User: The target is a type II toxin-antitoxin system HicB family antitoxin from Bacteroidota.

Target sequence: MKSAHILNGDWKEGRSSIKTTLSIIVFEEDENYVMYCPALDLSGYGKDENEAYESFKVVLDEYFRYTTNKDTLKIDLKSLGWHVPKSKQKKASPPSMQHLLSTNDNFCRIFNDHAYKKIDKSFDIPALA

Starting minibinder sequence: PPRRIANLDVTAIAPGRVRAALSKEDGTPLLTFKESTEKIGLIAAVARRVAGPDTEIRVIARNEAARETARRLREALAQ

Here is the predicted structure of the unmutated complex.
């Protein structure tokens, strides 16, 4: 079975992708902005919201490239609480925010300690299976 | 020395968490992000992607608690 790391550099090349909606928690820290995705436990950081979001997109893109090249994405998503279906025709789905509050200590800390806003964004993720 | 040098400043901000700030040698900021210290490979991969293939990345620990993470990042980047 062909894997994404065979294609080097671009995880989307030769791979199907599926759009999924992820919640991003936006909060301020020391006069900077953080864009945090609890479902993936990934963050971006910048002096304003735009810069923080661009930072997050770089981290996210590299996360998918890194994990597909190492063939660890499915295992990592399962450890983060995602439902990863056996069939390519079904979408992987992120855990609920309630589930994440109980299982992700970093998210629980942010949720309890900061004023934040939540935004929902659609992202392409690799098709799994 | 390499034609380009980038600095990766690492600050421990909580147990198991660092802020990583990548900048050009002259201090121009390129990218800052936060990540688990369990994800050394990802942090190194992000830094390489942003700095580019012909750039040496110097890792600098900004507080005592970040020294081990910086050491591990230097090892990962030397690969």
């Amino acid at each position: 079975m062909k894997s994404a790391h065979i294609l080097n550099g671009d995880w989307k090349e030769g791979r199907s992708s599926i759009k999924t909606t992820l919640s991003i928690i936006v909060f301020e820290e020391d006069e900077n902005y953080v864009m945090y995705c609890p479902a993936l436990d990934l963050s971006g950081y910048g002096k304003d919201e735009n810069e923080a979001y661009e930072s997050f997109k770089v981290v996210l893109d590299e996360y998918f490239r890194y994990t597909t090249n190492k063939d660890t994405l499915k295992i990592d998503l399962k450890s983060l609480g995602w439902h990863v279906p056996k069939s390519k025709q079904k979408k992987a789905s992120p855990p609920s925010m309630q589930h994440l509050l109980s299982t992700n200590d970093n998210f629980c800390r942010i949720f309890n300690d900061h004023a934040y806003k939540k935004i929902d964004k659609s992202f392409d993720i690799p098709a799994l299976a | 020395p390499p034609r380009r040098i980038a600095n990766l400043d690492v600050t421990a901000i909580a147990p198991g968490r660092v802020r990583a700030a990548l900048s050009k040698e002259d201090g121009t900021p390129l990218l800052t992000f936060k990540e688990s210290t369990e994800k050394i490979g990802l942090i190194a991969a992000v830094a390489r992607r942003v700095a580019g293939p012909d750039t040496e990345i110097r890792v600098i620990a900004r507080n005592e608690a970040a020294r081990e993470t910086a050491r591990r990042l230097r090892e990962a980047l030397a690969q």

The structures and binding effects discussed here, however plausible, are computed predictions rather than measurements.

Suppose the binder takes the substitution Val46Arg. Is that an upgrade for binding?

Advisor: No, it is a large predicted downgrade. Val46, on the binder's first helix, rests against target Glu62. Arginine might seem a natural partner for that glutamate, but the design has no reliable bound arrangement, perhaps because the long, charged side chain cannot fit where valine does. The starting sequence remains the working design.

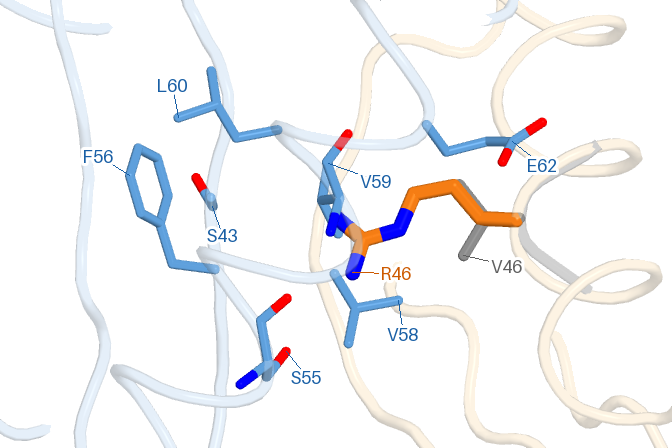
Val46Arg is overlaid on the earlier pose near target Val58, Val59 and Glu62, with the old side chain gray, the new one orange and target residues blue. The close-ups each come from a single predicted structure, whose polar contacts are dashed; the discussion ignores those that don't recur across predictions.

User: What's the likely effect of Arg17Tyr together with Leu42Phe?

Advisor: Likely no real change in binding. On the binder's second strand, position 17 trades a salt bridge with target Asp41 for a hydrogen bond and packing, while still touching target Asn106. On the first helix, Phe42 keeps leucine's contacts with target Glu62 and Tyr63 and adds target Leu42, Val59 and Tyr66. The substitutions may offset each other or each matter little. Neither is kept.

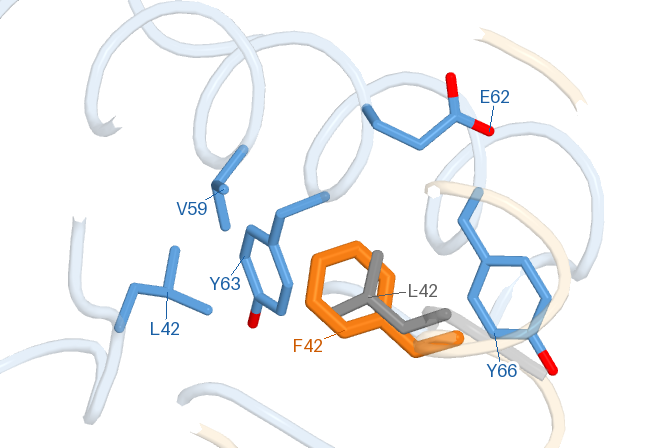
Leu42Phe is shown with target Leu42, Val59, Glu62, Tyr63 and Tyr66.

User: Claim: the Val50Asn design is a better binder than the working design. Agree or disagree?

Advisor: Agree, it is predicted to bind better. Both valine and asparagine at this first-helix position only graze target Val58, and elsewhere binder Ala45 loses its contact with target Tyr66, so the contacts do not explain the gain. Asn50 joins the working design.

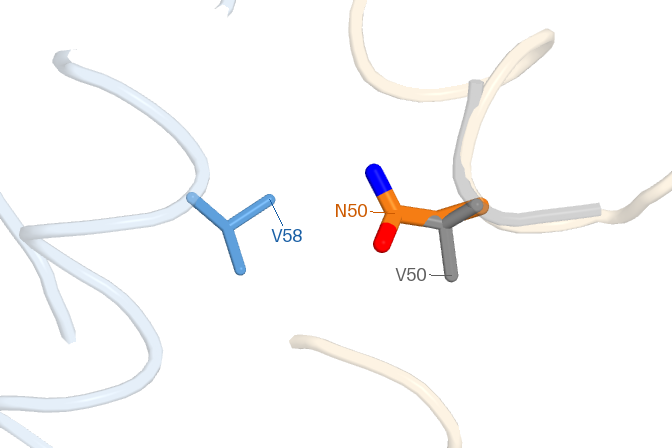
Val50Asn is shown beside target Val58.

User: Could you say whether Thr32Trp with Phe33Ala is favourable for binding?

Advisor: No, the pair is predicted to be strongly unfavourable. Both positions lie on the binder's third strand. Trp32 still leans on target Tyr45 but lacks threonine's backbone hydrogen bond to target Ser55. Phe33 lies against target Val59, whereas the small Ala33 only brushes target Ser43. The binder shifts, and despite new contacts elsewhere, its Arg19 and Lys34 come away from target Tyr45. Either substitution could be responsible, and both are dropped.

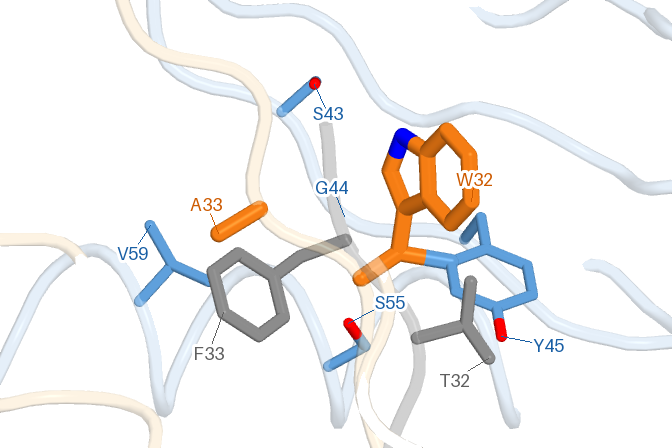
Thr32Trp and Phe33Ala are shown with target Ser43, Tyr45, Ser55 and Val59.

User: Estimate whether Phe33Leu improves, impairs or maintains binding.

Advisor: It likely impairs binding severely. Phenylalanine's packing against target Val59 gives way to glancing contacts with target Leu42 and Val59. The binder moves, separating its Arg19 from target Tyr45 and its Leu31 from target Val58, and its Thr32 loses the backbone hydrogen bond to target Ser55. Being hydrophobic seems insufficient here, and the large, flat ring may be what seats the strand. Phe33 stays.

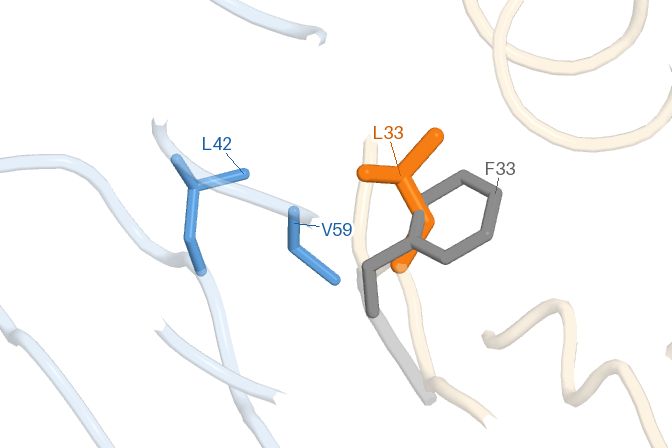
Phe33Leu is shown near target Leu42 and Val59, with the old binder overlaid on the new pose.

User: If Arg49Tyr goes into the binder, is the complex more or less stable?

Advisor: Much less stable, by prediction. Arg49, on the first helix, lies against target Glu62 and Arg65 and forms a salt bridge with that glutamate. With tyrosine, no convincing complex emerges. Removing a positive charge near target Arg65 might look helpful, but the salt bridge probably matters more, or the rigid ring fits poorly. The working design keeps Arg49.

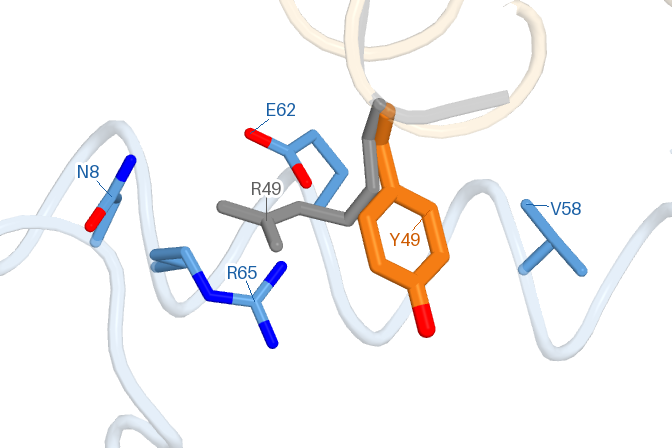
Arg49Tyr is overlaid on the earlier pose near target Asn8, Val58, Glu62 and Arg65.

User: Suppose Lys39Arg is swapped in. Is that an upgrade?

Advisor: Yes, a predicted upgrade. Either side chain in this binder loop hydrogen-bonds to the backbone of target Leu40 and Asp41, but arginine moves the salt bridge from target Asp41 to Asp76. Its broad guanidinium group may be better at engaging the backbone and an acid at once. Elsewhere, binder Ala45 regains target Tyr66, while binder Glu35 loses contact with target Leu42 and Ser43. Arg39 is carried forward alongside Asn50.

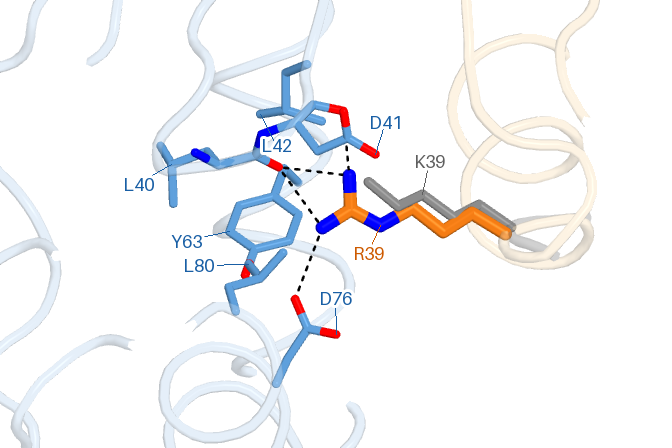
Lys39Arg is shown with target Leu40, Asp41 and Asp76.

User: What's the likely effect of Arg19Gln plus Leu31Gln?

Advisor: Likely a large loss in binding. On the second strand, Arg19 rests on target Tyr45, whereas Gln19 finds no lasting partner. On the third, Leu31 sits against target Ser55 and Val58, whereas Gln31 hydrogen-bonds to target Ser55 and the Ser43 backbone. The binder shifts, and its Phe33 leaves target Val59. The new polar contacts apparently cannot replace the lost packing, though neither substitution can be singled out. Both are discarded.

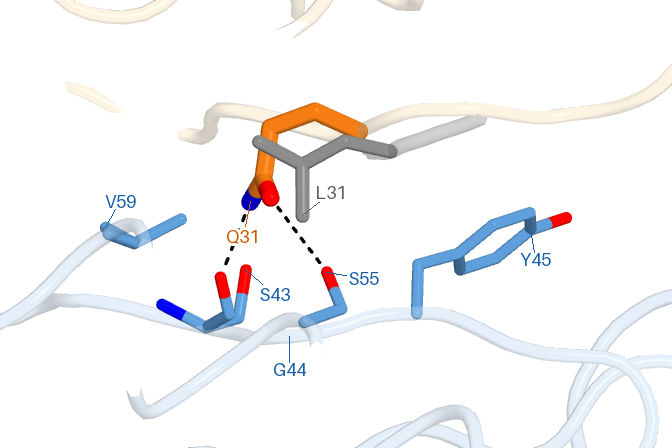
Leu31Gln is shown near target Ser43, Tyr45 and Ser55, with the old binder overlaid on the new pose.

User: Claim: Ala45Ile makes a better binder than the working design. Agree or disagree?

Advisor: Disagree; it is expected to bind far worse. Ala45, on the first helix, nestles against target Glu62 and Tyr66, and the isoleucine design cannot be placed reliably on the target. A bulky, branched side chain probably crowds the spot where the two helices meet. The substitution is not kept.

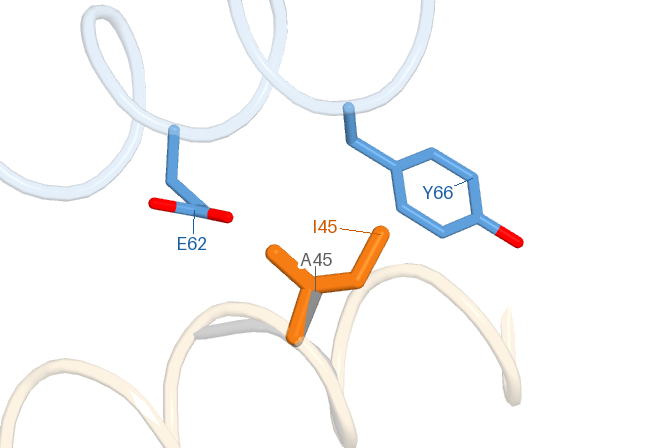
Ala45Ile is overlaid on the earlier pose beside target Glu62 and Tyr66.

User: Is Leu42Lys in the binder a favourable change?

Advisor: No, it is modelled as highly unfavourable. Leucine contacts target Glu62 and Tyr63, but with lysine the binder adopts a different pose, in which Lys42 hydrogen-bonds to target Asn32. The original site likely prefers a nonpolar side chain, which also fits phenylalanine being tolerated in the earlier pair. Binder Leu42 stays.

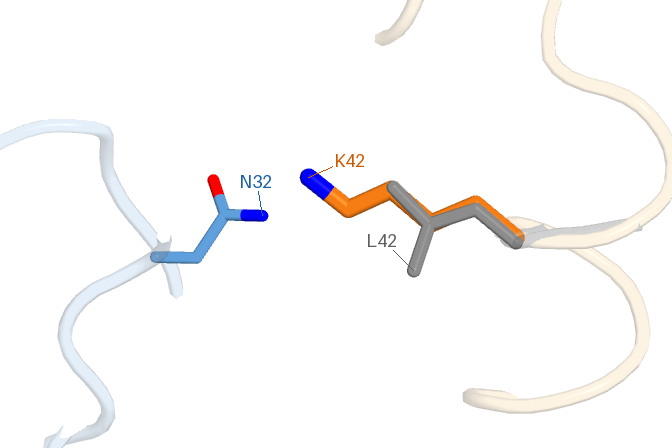
Leu42Lys is shown with target Asn32, with the old binder overlaid on the new pose.

User: Estimate whether Lys34Ile with Ala45Ser improves, impairs or maintains binding.

Advisor: The pair likely improves it. On the third strand, Ile34 gives up lysine's salt bridge with target Glu29, keeps the contacts with target Val34 and Tyr45, and adds target Ser43. Branched, nonpolar isoleucine generally suits both strands and surfaces like this one. Binder Ser45 keeps alanine's contacts and adds a hydrogen bond to target Glu62. Binder Ala14 and Leu42 also pick up target Arg109 and Tyr66, respectively. This design alone cannot divide the credit, and both substitutions enter the working design.

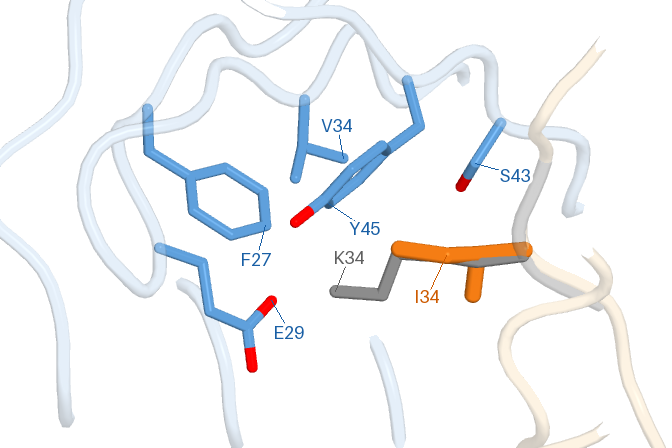
Lys34Ile is shown with target Glu29, Val34, Ser43 and Tyr45.

User: If Leu42Glu goes into the binder, is the complex more or less stable?

Advisor: Far less stable, according to the prediction. Binder Leu42 now touches target Glu62, Tyr63 and Tyr66, and glutamate leaves no dependable binding mode. Since lysine also fares badly, the cost of burying a charge is a plausible shared cause, perhaps compounded here by repulsion from target Glu62. Leucine is retained.

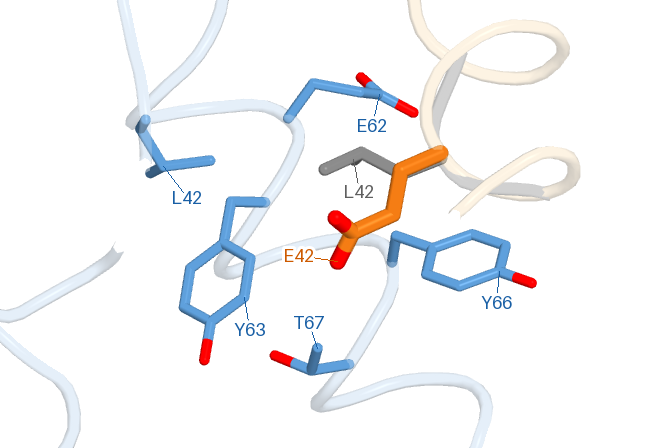
Leu42Glu is overlaid on the earlier pose near target Glu62, Tyr63 and Tyr66.

User: Suppose the binder takes Glu35Tyr. Is that an upgrade?

Advisor: No, a predicted downgrade. Glu35, on the third strand, sits near the like charge of target Asp41. Tyrosine removes that pairing and settles against target Leu42 and Val59, while binder Arg49 gains a salt bridge with target Asp10. These changes look helpful, so the contacts leave the loss unexplained. Glu35 stays.

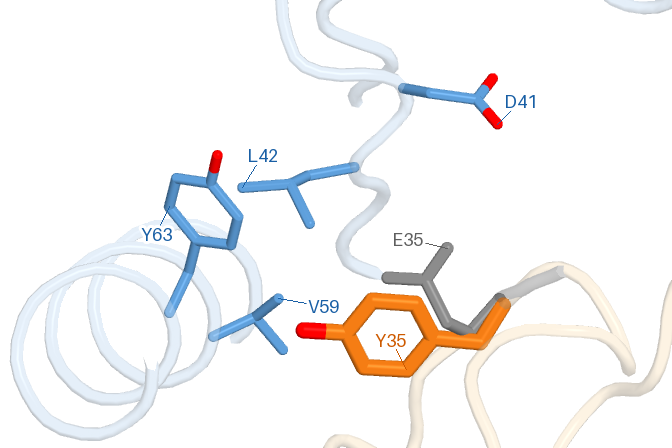
Glu35Tyr is shown with target Asp41, Leu42, Val59 and Tyr63.

User: What's the likely effect of Glu35Lys?

Advisor: Likely a large loss in binding. Lysine replaces the like-charge pairing with a hydrogen bond to the backbone of target Asp41 and a contact with target Leu42. However, binder Arg19 and Leu31 lose target Tyr45 and Val58, respectively, and binder Thr32 loses its backbone hydrogen bond to target Ser55. The local gain seems to come at the expense of the wider interface. The working design is unchanged.

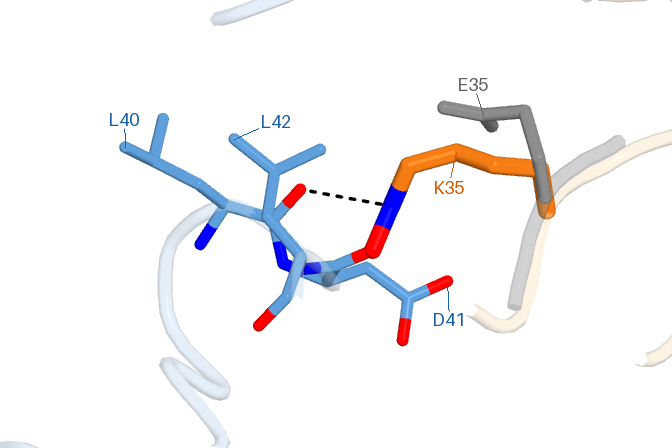
Glu35Lys is shown near target Leu40, Asp41 and Leu42, with the old binder overlaid on the new pose.

User: Claim: the Arg39Glu design binds better than the working design. Agree or disagree?

Advisor: Disagree; its predicted binding is far worse. Binder Arg39 donates hydrogen bonds to the backbone of target Leu40 and Asp41 and pairs with target Asp76. Glutamate cannot donate those bonds and would face an acidic patch, which may be why no credible complex appears. Arg39 remains.

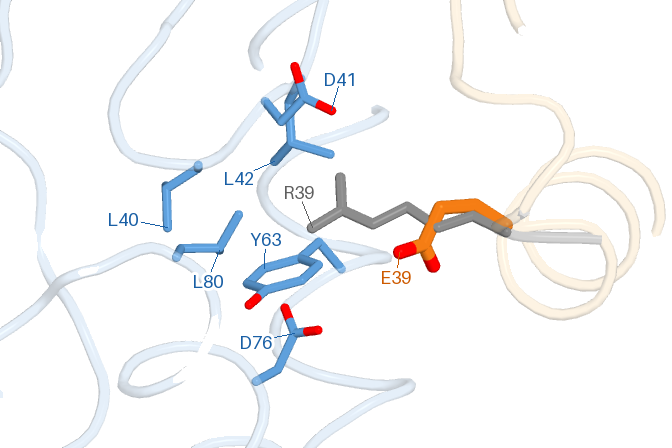
Arg39Glu is overlaid on the earlier pose near target Leu40, Asp41 and Asp76.

User: Could you say whether Ser45Ala is favourable for binding?

Advisor: It is predicted to be neutral. Alanine loses the hydrogen bond to target Glu62 but still fits against target Glu62 and Tyr66. That suggests small size matters more here than the hydrogen bond, and that Lys34Ile supplies most of the earlier pair's gain. The working design keeps Ser45.

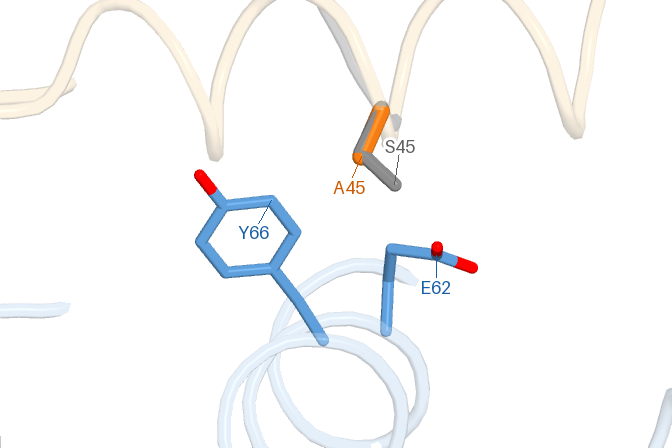
Ser45Ala is shown beside target Glu62 and Tyr66.

User: Which design is best overall, and what does this target want from a binder?

Advisor: The best design carries Lys34Ile, Lys39Arg, Ala45Ser and Val50Asn. It is predicted to bind far better than the start, with a confidently modelled interface.

Final sequence: PPRRIANLDVTAIAPGRVRAALSKEDGTPLLTFIESTERIGLIASVARRNAGPDTEIRVIARNEAARETARRLREALAQ

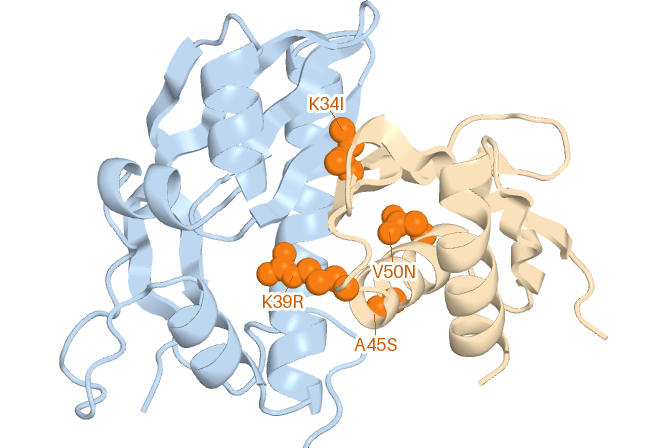
The final complex shows the target in pale blue and the binder in pale orange, with side chains that differ from the start as orange spheres.

The predictions favour a largely nonpolar third strand, with Leu31 on target Val58, aromatic Phe33 on target Val59, and Ile34 on target Val34 and Tyr45. Binder Thr32 adds backbone hydrogen bonds to target Tyr45 and Ser55. In the binder's loop, they favour a positive hydrogen-bond donor at 39, preferably arginine, facing target Leu40, Asp41 and Asp76.

Against the target helix bearing Glu62, Tyr63 and Tyr66, they favour a hydrophobic binder residue at 42, a small one at 45, compact valine at 46 and arginine at 49. Binder Asn50 and Glu35 are also preferred, though their own contacts do not show why.

The predictions disfavour charge at binder position 42, bulk at 45, arginine at 46, tyrosine at 49, an acid at 39 and smaller side chains at 33. New local contacts appear to be a poor trade when they unseat the third strand.